# Fitting an antibody to a thioesterase surface

How does an antibody hold a surface where oily side chains, charges and bare backbone lie side by side? The site on this thioesterase from Gammaproteobacteria combines a largely hydrophobic helix with neighbouring strands and loops. Covering nonpolar groups is generally favourable, but each polar group buried along with them loses its water and needs another partner.

Target sequence: MRITAADAGEETLTIVMPLKPEFERQAGTGQFHGGPIAALIDTAGCFALIMLQGHGVPTVNFRTDYLRPAVNTSLTAIAKVRRVGRLVGVVDVDVFDDDTRLVAVGRGTFGSQGD

Starting antibody variable domains: VH: QVQLVQSGAEVKKPGSSVKVSCKASGGTSGHSSTSWVRQAPGQGLEWMGWILPMLGATNYAQKFQGRVIITADESSNTAYMELNSLKSEDTAVYYCAKHYFDLAFSFGSGPGKDELIWGQGTMVTVSS VL: DIVLTQTPLSLPVSLGDQASISCRSSQSVEELLGEKRFHWYLQKPGQSPKLLIYKVSNRDSGVPDRFSGSGSGTDFTLKISRVEAEDLGVYFCSQITRGVIWTFGAGTKLELK

A model of the two together, with the target as the first chain:
Amino acid sequence: MRITAADAGEETLTIVMPLKPEFERQAGTGQFHGGPIAALIDTAGCFALIMLQGHGVPTVNFRTDYLRPAVNTSLTAIAKVRRVGRLVGVVDVDVFDDDTRLVAVGRGTFGSQGD
Amino acid sequence: QVQLVQSGAEVKKPGSSVKVSCKASGGTSGHSSTSWVRQAPGQGLEWMGWILPMLGATNYAQKFQGRVIITADESSNTAYMELNSLKSEDTAVYYCAKHYFDLAFSFGSGPGKDELIWGQGTMVTVSS
Amino acid sequence: DIVLTQTPLSLPVSLGDQASISCRSSQSVEELLGEKRFHWYLQKPGQSPKLLIYKVSNRDSGVPDRFSGSGSGTDFTLKISRVEAEDLGVYFCSQITRGVIWTFGAGTKLELK
Repeated sequence: MRITAADAGEETLTIVMPLKPEFERQAGTGQFHGGPIAALIDTAGCFALIMLQGHGVPTVNFRTDYLRPAVNTSLTAIAKVRRVGRLVGVVDVDVFDDDTRLVAVGRGTFGSQGD
Repeated sequence: QVQLVQSGAEVKKPGSSVKVSCKASGGTSGHSSTSWVRQAPGQGLEWMGWILPMLGATNYAQKFQGRVIITADESSNTAYMELNSLKSEDTAVYYCAKHYFDLAFSFGSGPGKDELIWGQGTMVTVSS
Repeated sequence: DIVLTQTPLSLPVSLGDQASISCRSSQSVEELLGEKRFHWYLQKPGQSPKLLIYKVSNRDSGVPDRFSGSGSGTDFTLKISRVEAEDLGVYFCSQITRGVIWTFGAGTKLELK
């Protein structure tokens, strides 16, 4: 995974994840498994909050909706912080293929107990 | 035990630039951000901006936007602050400060304390 | 923009006195993700600032229990129950806000009468 943009003013973060053999649904298919896509969404959401807080923020939960197969492509995840409140932060993530087609969406909820 | 060592004092003329280095040593594994804070003689602390190298993210105080460039070289554990178009009011001690944090998460774990480790300061004097 | 206003700017004391330093924020200090990022620093002459109290009331490692921090909303206080010679210097309050933006108070110089 490589971070290609981080904009504290817009509260957005972009990660590119190349296809690797270990991310394939089945060896030799060129198709991403759902697990790596879900991990990308969680990572992008977490990193967007690290950008705003200056430190790590644990995941409470996240949801992934798989919209298209991702085949023989890299993935670009764009995270947008929706809210950072007293208890939780919420980040939306859109995942695109190399043809800019939306292949997955997700929302992460992040937070911590107080000290 | 992390130590931050900054480059030596500099004397500069108005209109020139200065680039101050901040090298971390001793226990530098993990992630960190670096802030730059200055202190004019007899004055308080003024935040200039920060860099978070793991994200390639910077944020600059509005007062310094367009004049300050903060960079980092992770291979040498060194951060840099460059201030351009120097004026006499830029005469100050310039500090780097690092926050260290961990990405490892478990349920019930909170973020660590906001622990800052400060460099020794670099005096920059701007005079005609 | 947030402004932190410290009072007093100079605090002359005798050793053994109680000392109290106030810091007022122009905006209520938000608790974000379980954190109020309001801190106190001590800067001794010729030294860099050192963290004293973090997140309003937590003493940093090695800070004696004669130091205490308190406050909420816009008003925060640092107290020293019995001033010792090693406590002399300039105390700064600070706040870190969204986007890791730092704000500092102007400082309070704790000095001998």

Every structure and outcome here reflects a computer prediction of the interface, and none is a laboratory measurement. Heavy- and light-chain residues carry the prefixes H: and L:, while target residues have none. Numbering runs sequentially along each chain rather than following an antibody scheme.

## Charges and edges of the site

L:Glu31, in the binding loop CDR-L1, lies against target Arg86 and forms a salt bridge with it, while L:Lys55 in CDR-L2 has no steady partner. What follows from changing L:glutamate 31 to aspartate and L:lysine 55 to asparagine?

Predicted binding is greatly reduced, and the antibody can no longer be placed reliably. Aspartate keeps the charge but may be too short to reach Arg86, although the lysine replacement could also be responsible.

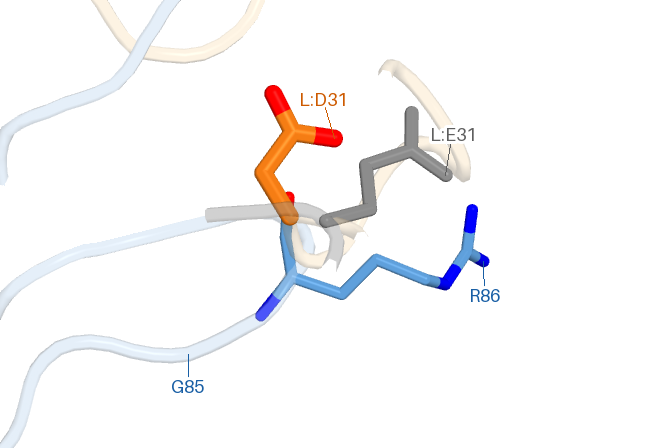
L:glutamate 31 to aspartate near Gly85 and Arg86, overlaid on the earlier pose, with the old side chain gray, the new one orange and target residues blue. Dashes in these pictures mark polar contacts in a single prediction; the text follows the consensus of the predictions, so the two can differ.

H:Pro111 in CDR-H3 rests on His55, and H:Asn59 in CDR-H2 makes no consistent contact. How does the starting design respond to changing H:asparagine 59 to glutamate and H:proline 111 to alanine?

The modelled interaction gets much weaker, with no dependable bound arrangement. Either the added charge or the loss of proline's rigidity could be the cause.

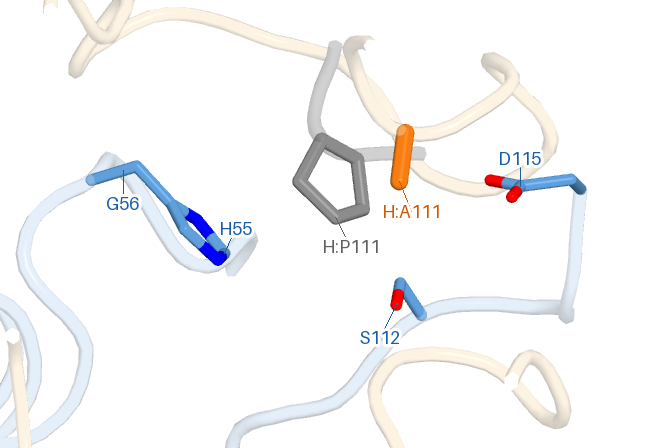
H:proline 111 to alanine, overlaid on the earlier pose, with His55, Gly56, Ser112 and Asp115.

H:Ala57 in CDR-H2 only grazes Ala6 and Met51. Does changing H:alanine 57 to threonine make a difference?

Predicted binding is essentially unchanged. Threonine settles against Ala6, and H:Phe107 picks up Val60, but added contacts need not add up to an advantage. The replacement is not kept.

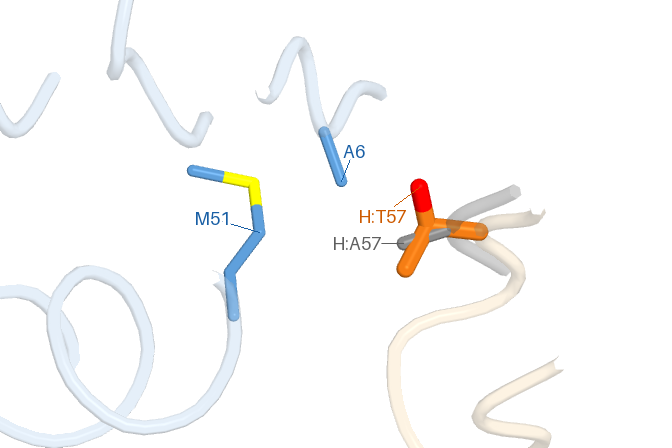
H:alanine 57 to threonine beside Ala6 and Met51.

H:Asn59, as before, has no steady target partner. What if the only replacement is H:asparagine 59 to valine?

This is expected to reduce affinity sharply, and no trustworthy complex emerges. The starting contacts do not explain why. Both designs that remove this asparagine fare badly, so its small, neutral amide may support the local structure.

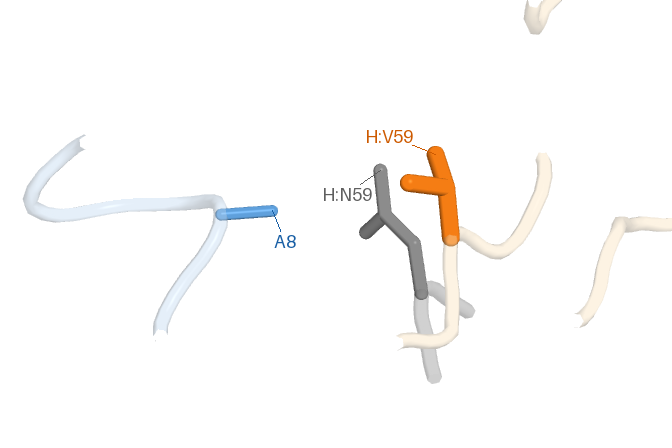
H:asparagine 59 to valine near Ala8.

In CDR-L3, L:Arg98 forms a salt bridge with Glu11 and leans on Val84. What comes of changing L:arginine 98 to serine?

The design underperforms badly in silico and has no well-defined position on the target. Serine offers neither the charge nor the reach of arginine, which probably costs both interactions. The starting antibody remains the best design so far.

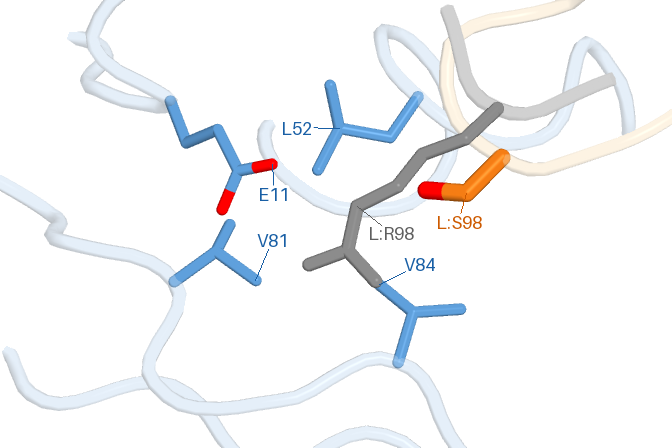
L:arginine 98 to serine with Glu11, Leu52, Val81 and Val84.

## The hydrophobic face of the helix

H:Met54 in CDR-H2 sits against Phe47 on the target helix. How does changing H:methionine 54 to leucine play out?

It is predicted to strengthen binding, and this becomes the best design so far. Leucine still meets Phe47, while H:Pro111 loses its contact with His55. Being less flexible than methionine, leucine may cover the ring at a smaller cost in freedom of movement.

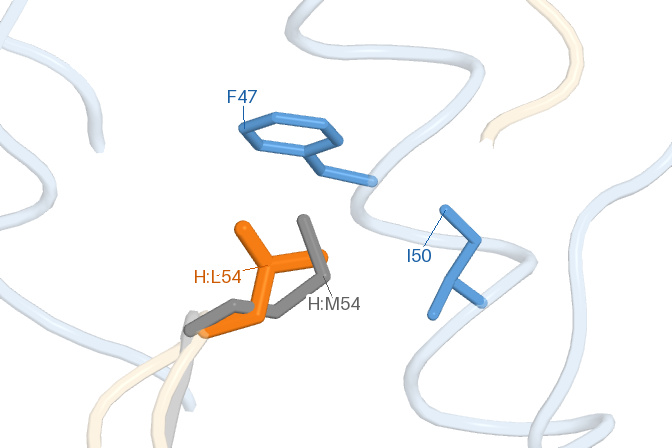
H:methionine 54 to leucine beside Phe47 and Ile50.

In this design, nearby H:Leu52 just brushes Ile50. What happens on changing H:leucine 52 to tyrosine?

The modelled interaction becomes far weaker, and the prediction fails to settle on a complex. A light contact does not imply spare room: the ring may crowd the loop, or its hydroxyl may lack a partner.

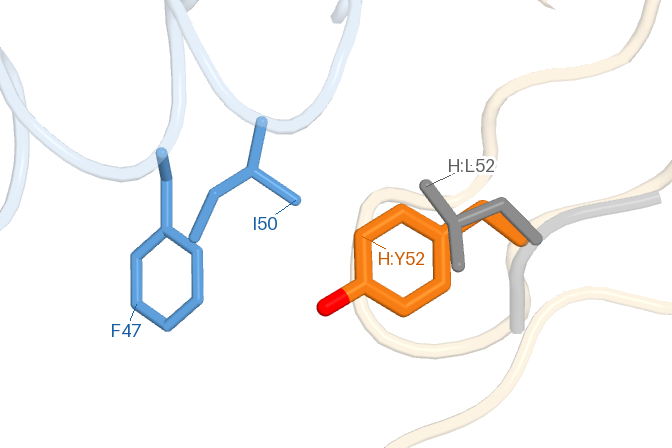
H:leucine 52 to tyrosine near Phe47 and Ile50.

## Backbone contacts and nonpolar patches

L:Leu32 touches Val84, and L:Gly99 makes a backbone-to-backbone hydrogen bond with target Leu52. What is the effect of changing L:leucine 32 to glycine and L:glycine 99 to aspartate?

Together they are predicted to weaken binding greatly, leaving no reliable placement. One removes a hydrophobic contact and may loosen CDR-L1, while the other puts a charged side chain where two backbones meet. Either could account for the loss.

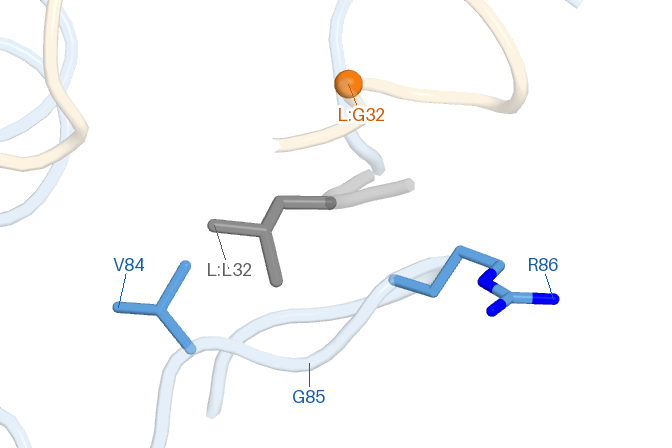
L:leucine 32 to glycine beside Val84, Gly85 and Arg86.

L:Leu33 nestles among Gln53, Val57, Val84 and Val88, with its backbone hydrogen-bonded to those of Gly85 and Arg86. H:Pro111 now has no steady contact. Where does changing L:leucine 33 to phenylalanine and H:proline 111 to serine lead?

Predicted binding is improved, and both replacements are carried forward. Phenylalanine keeps leucine's contacts and also reaches Gly89 and Gly111, while the serine finds no lasting partner. L:Arg98 shifts from Val84 to Leu52, and H:His99 loses contact with His55. Fuller occupation of the pocket is a plausible reason, though the serine could contribute through loop shape.

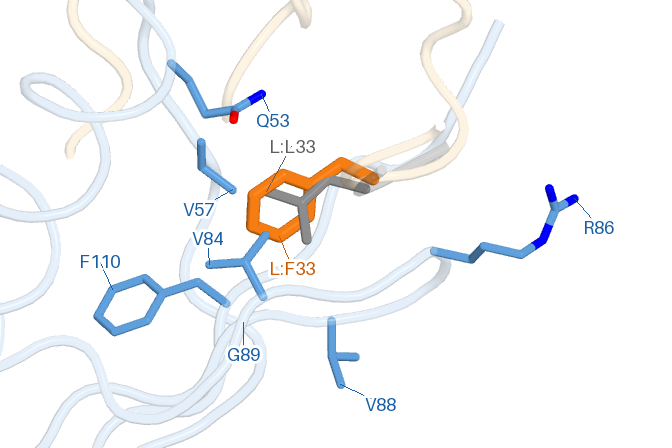
L:leucine 33 to phenylalanine among Gln53, Val57, Val84, Val88 and Gly89.

Back at the helix, H:Leu54 lies against Phe47. What does changing H:leucine 54 to phenylalanine do here?

This design falls far behind the best design so far in silico. The new ring only skims Ile3, Phe47 and Ile50, suggesting that it does not seat well in these surroundings.

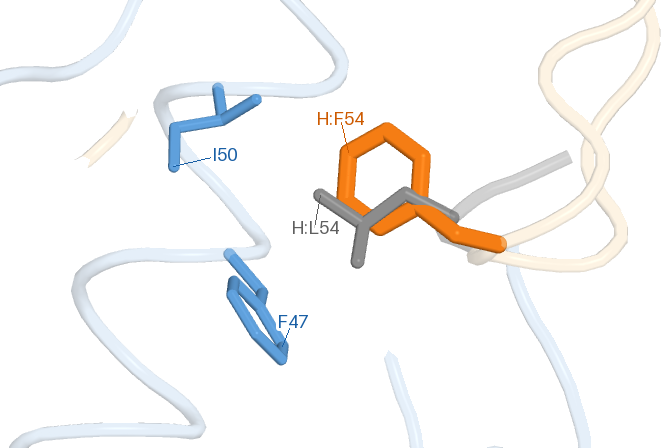
H:leucine 54 to phenylalanine beside Phe47 and Ile50.

L:Phe33 occupies the pocket formed by Gln53, Val57, Val84, Val88, Gly89 and Gly111. Changing L:phenylalanine 33 to tyrosine adds one hydroxyl. How is it received?

The replacement is expected to reduce affinity substantially. Tyrosine gains a hydrogen bond to Gln53 and touches Leu87 and Ser112, but gives up Val84, Gly89 and the backbone bond to Gly85. L:Glu35 also loses its hydrogen bonds to Gln53 and His55, and L:Arg98 moves back to Val84. Accommodating the hydroxyl apparently disturbs more than the new bond repays, so phenylalanine stays.

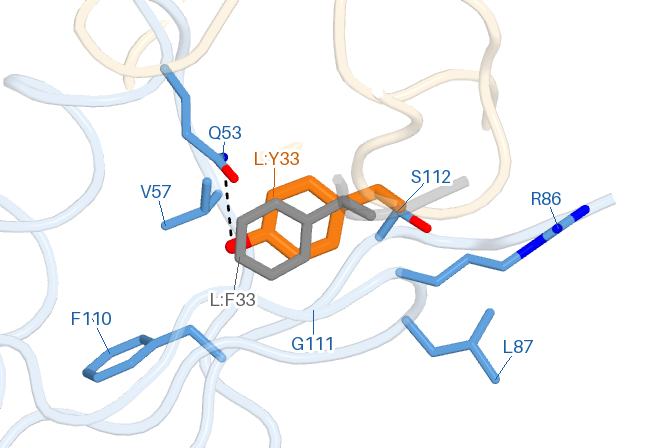
L:phenylalanine 33 to tyrosine with Gln53, Val57, Arg86, Leu87 and Ser112.

## Around the end of the helix

H:His99 in CDR-H3 lightly touches Gly54, just past the helix, and L:Gly99 bonds to the backbone of Leu52. What results from changing H:histidine 99 to serine and L:glycine 99 to methionine?

Predicted binding drops steeply, and the bound geometry becomes uncertain. Both designs that give L:Gly99 a side chain suffer, suggesting tight space or a backbone shape that needs glycine. Each carries another replacement, however, so this remains an inference.

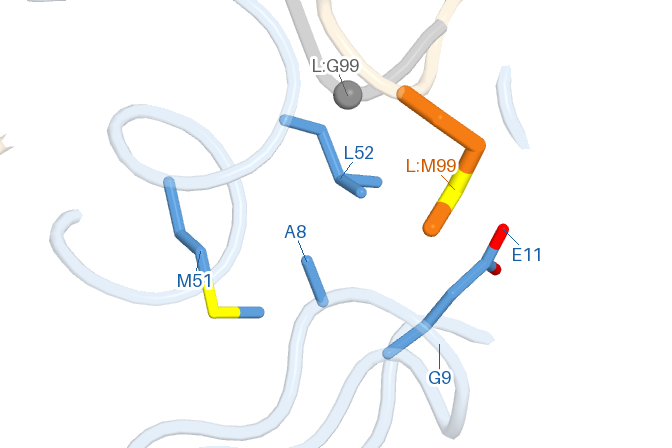
L:glycine 99 to methionine near Ala8, Glu11, Met51 and Leu52.

H:Ser33 in CDR-H1 has no regular contact with the target. What should we expect from changing H:serine 33 to phenylalanine?

The modelled interaction gets stronger, making this the best design so far. The ring reaches Ile50 and Gly54, while H:Leu55 lets go of Ile50. Because glycine has no side chain, it leaves a surface that a flat ring can approach closely, and phenylalanine probably covers an area that serine could not reach.

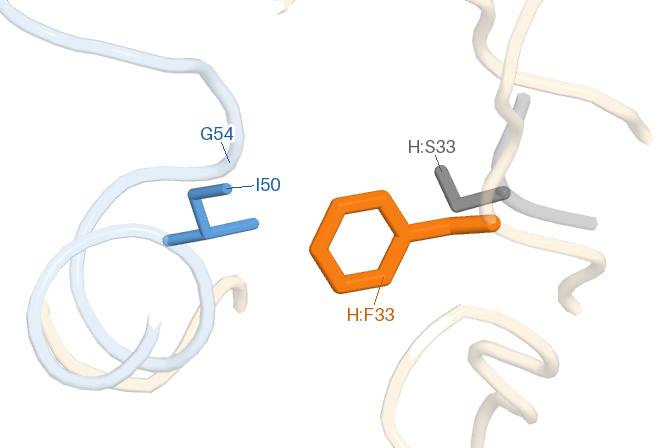
H:serine 33 to phenylalanine beside Ile50 and Gly54.

H:Phe101 in CDR-H3 covers Ile50, Gly54 and His55. L:Val100 touches Gln53 and Gly54 and shares a backbone hydrogen bond with Leu52. How does the design fare on changing H:phenylalanine 101 to alanine and L:valine 100 to asparagine?

Predicted binding stays about the same, and neither replacement is kept. Alanine hardly reaches Gly54 and His55, while asparagine retains Gly54 and the backbone bond. Elsewhere, H:Trp50 gains contact with Ala8 and Met51, and H:Ala57 with Met51, which may offset the lost packing.

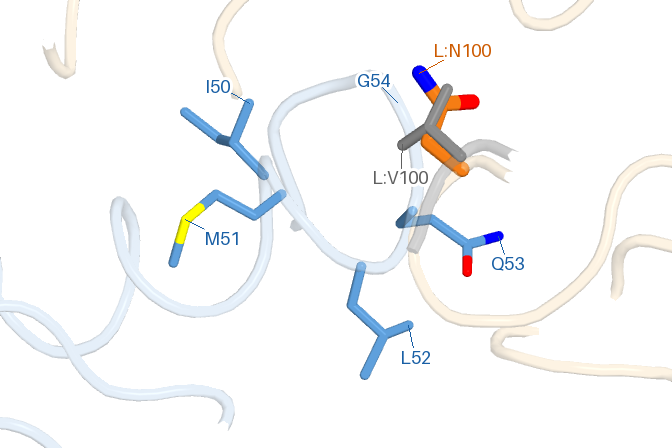
L:valine 100 to asparagine along the target stretch from Ile50 to Gly54.

## CDR-H3 and the neighbouring CDR-H2

Within CDR-H3, H:Ala104 has no stable target contact and H:Gly108 only brushes Gln113. Does it matter if we change H:alanine 104 to glycine and H:glycine 108 to serine?

The design performs about equally in silico and is set aside. Neither new residue engages the target steadily, which fits positions that tolerate small side chains.

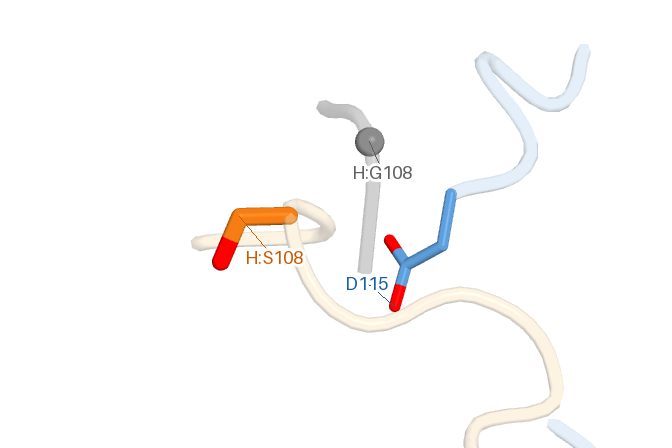
H:glycine 108 to serine near Asp115, with the old binder overlaid on the new pose.

In the best design so far, H:Leu54 now makes only glancing contact with Ile3, Phe47 and Ile50, and H:Lys113 in CDR-H3 has no steady partner. What about changing H:leucine 54 to phenylalanine together with H:lysine 113 to arginine?

The pair is expected to enhance affinity, and both are kept. H:Phe54 rests on Phe47, while the arginine makes no consistent contact. H:Trp50 gains Ala8, H:Ala57 gains Met51, and the backbone of L:Leu32 hydrogen-bonds to Gln53.

The same phenylalanine was strongly disfavoured earlier, so context matters. H:Phe33, acquired in between, may alter how CDR-H2 meets the helix, or H:Arg113 may act indirectly. These designs cannot separate the two explanations.

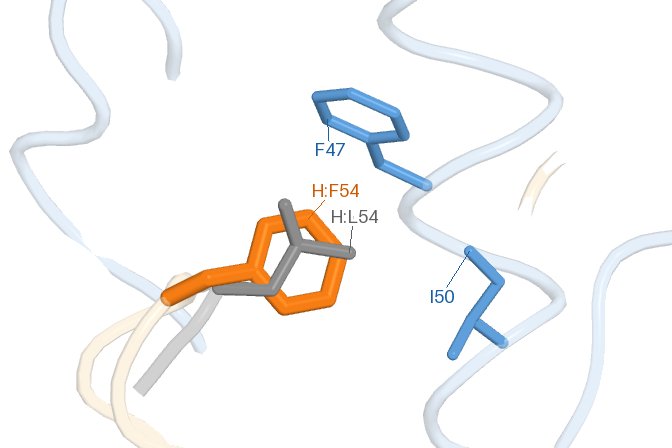
H:leucine 54 to phenylalanine with Phe47 and Ile50.

## The whole interface

This last design is the best overall and far outperforms the starting antibody in silico. It carries H:Phe33, H:Phe54, H:Ser111, H:Arg113 and L:Phe33.

Final sequence: VH: QVQLVQSGAEVKKPGSSVKVSCKASGGTSGHSFTSWVRQAPGQGLEWMGWILPFLGATNYAQKFQGRVIITADESSNTAYMELNSLKSEDTAVYYCAKHYFDLAFSFGSGSGRDELIWGQGTMVTVSS VL: DIVLTQTPLSLPVSLGDQASISCRSSQSVEELFGEKRFHWYLQKPGQSPKLLIYKVSNRDSGVPDRFSGSGSGTDFTLKISRVEAEDLGVYFCSQITRGVIWTFGAGTKLELK

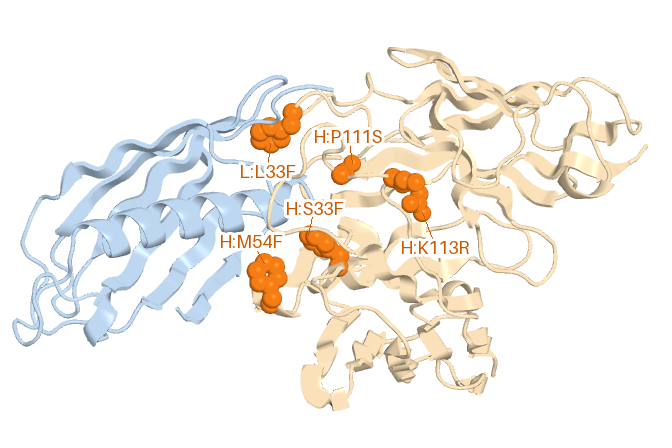
The final complex, with the target pale blue, the binder pale orange and side chains that differ from the start as orange spheres.

What does this target want from a binder? Along the helix, the predictions favour hydrophobic cover: H:Phe33 over Ile50 and Gly54, and H:Leu55 against Ile3, Leu13 and Phe47. At H:54 they prefer leucine to methionine, and favour phenylalanine only in the design that also has H:Phe33 and H:Arg113. In the pocket lined by Val57, Val84 and Val88, they favour a nonpolar ring at L:33, which arrived together with H:Ser111.

Around these patches, the favoured designs keep long charged side chains, L:Glu31 for Arg86 and L:Arg98 for Glu11. They also preserve backbone hydrogen bonds from CDR-L1 to Gly85 and Arg86, and from CDR-L3 to Leu52. Positions H:57, H:104 and H:108 appear more forgiving, as do H:101 and L:100 when changed together.

The predictions argue against tyrosine at L:33 or H:52, serine at L:98 and valine at H:59. With less certainty, because the evidence comes from paired replacements, they also discourage shortening L:Glu31, removing the side chain of L:Leu32 or adding one to L:Gly99.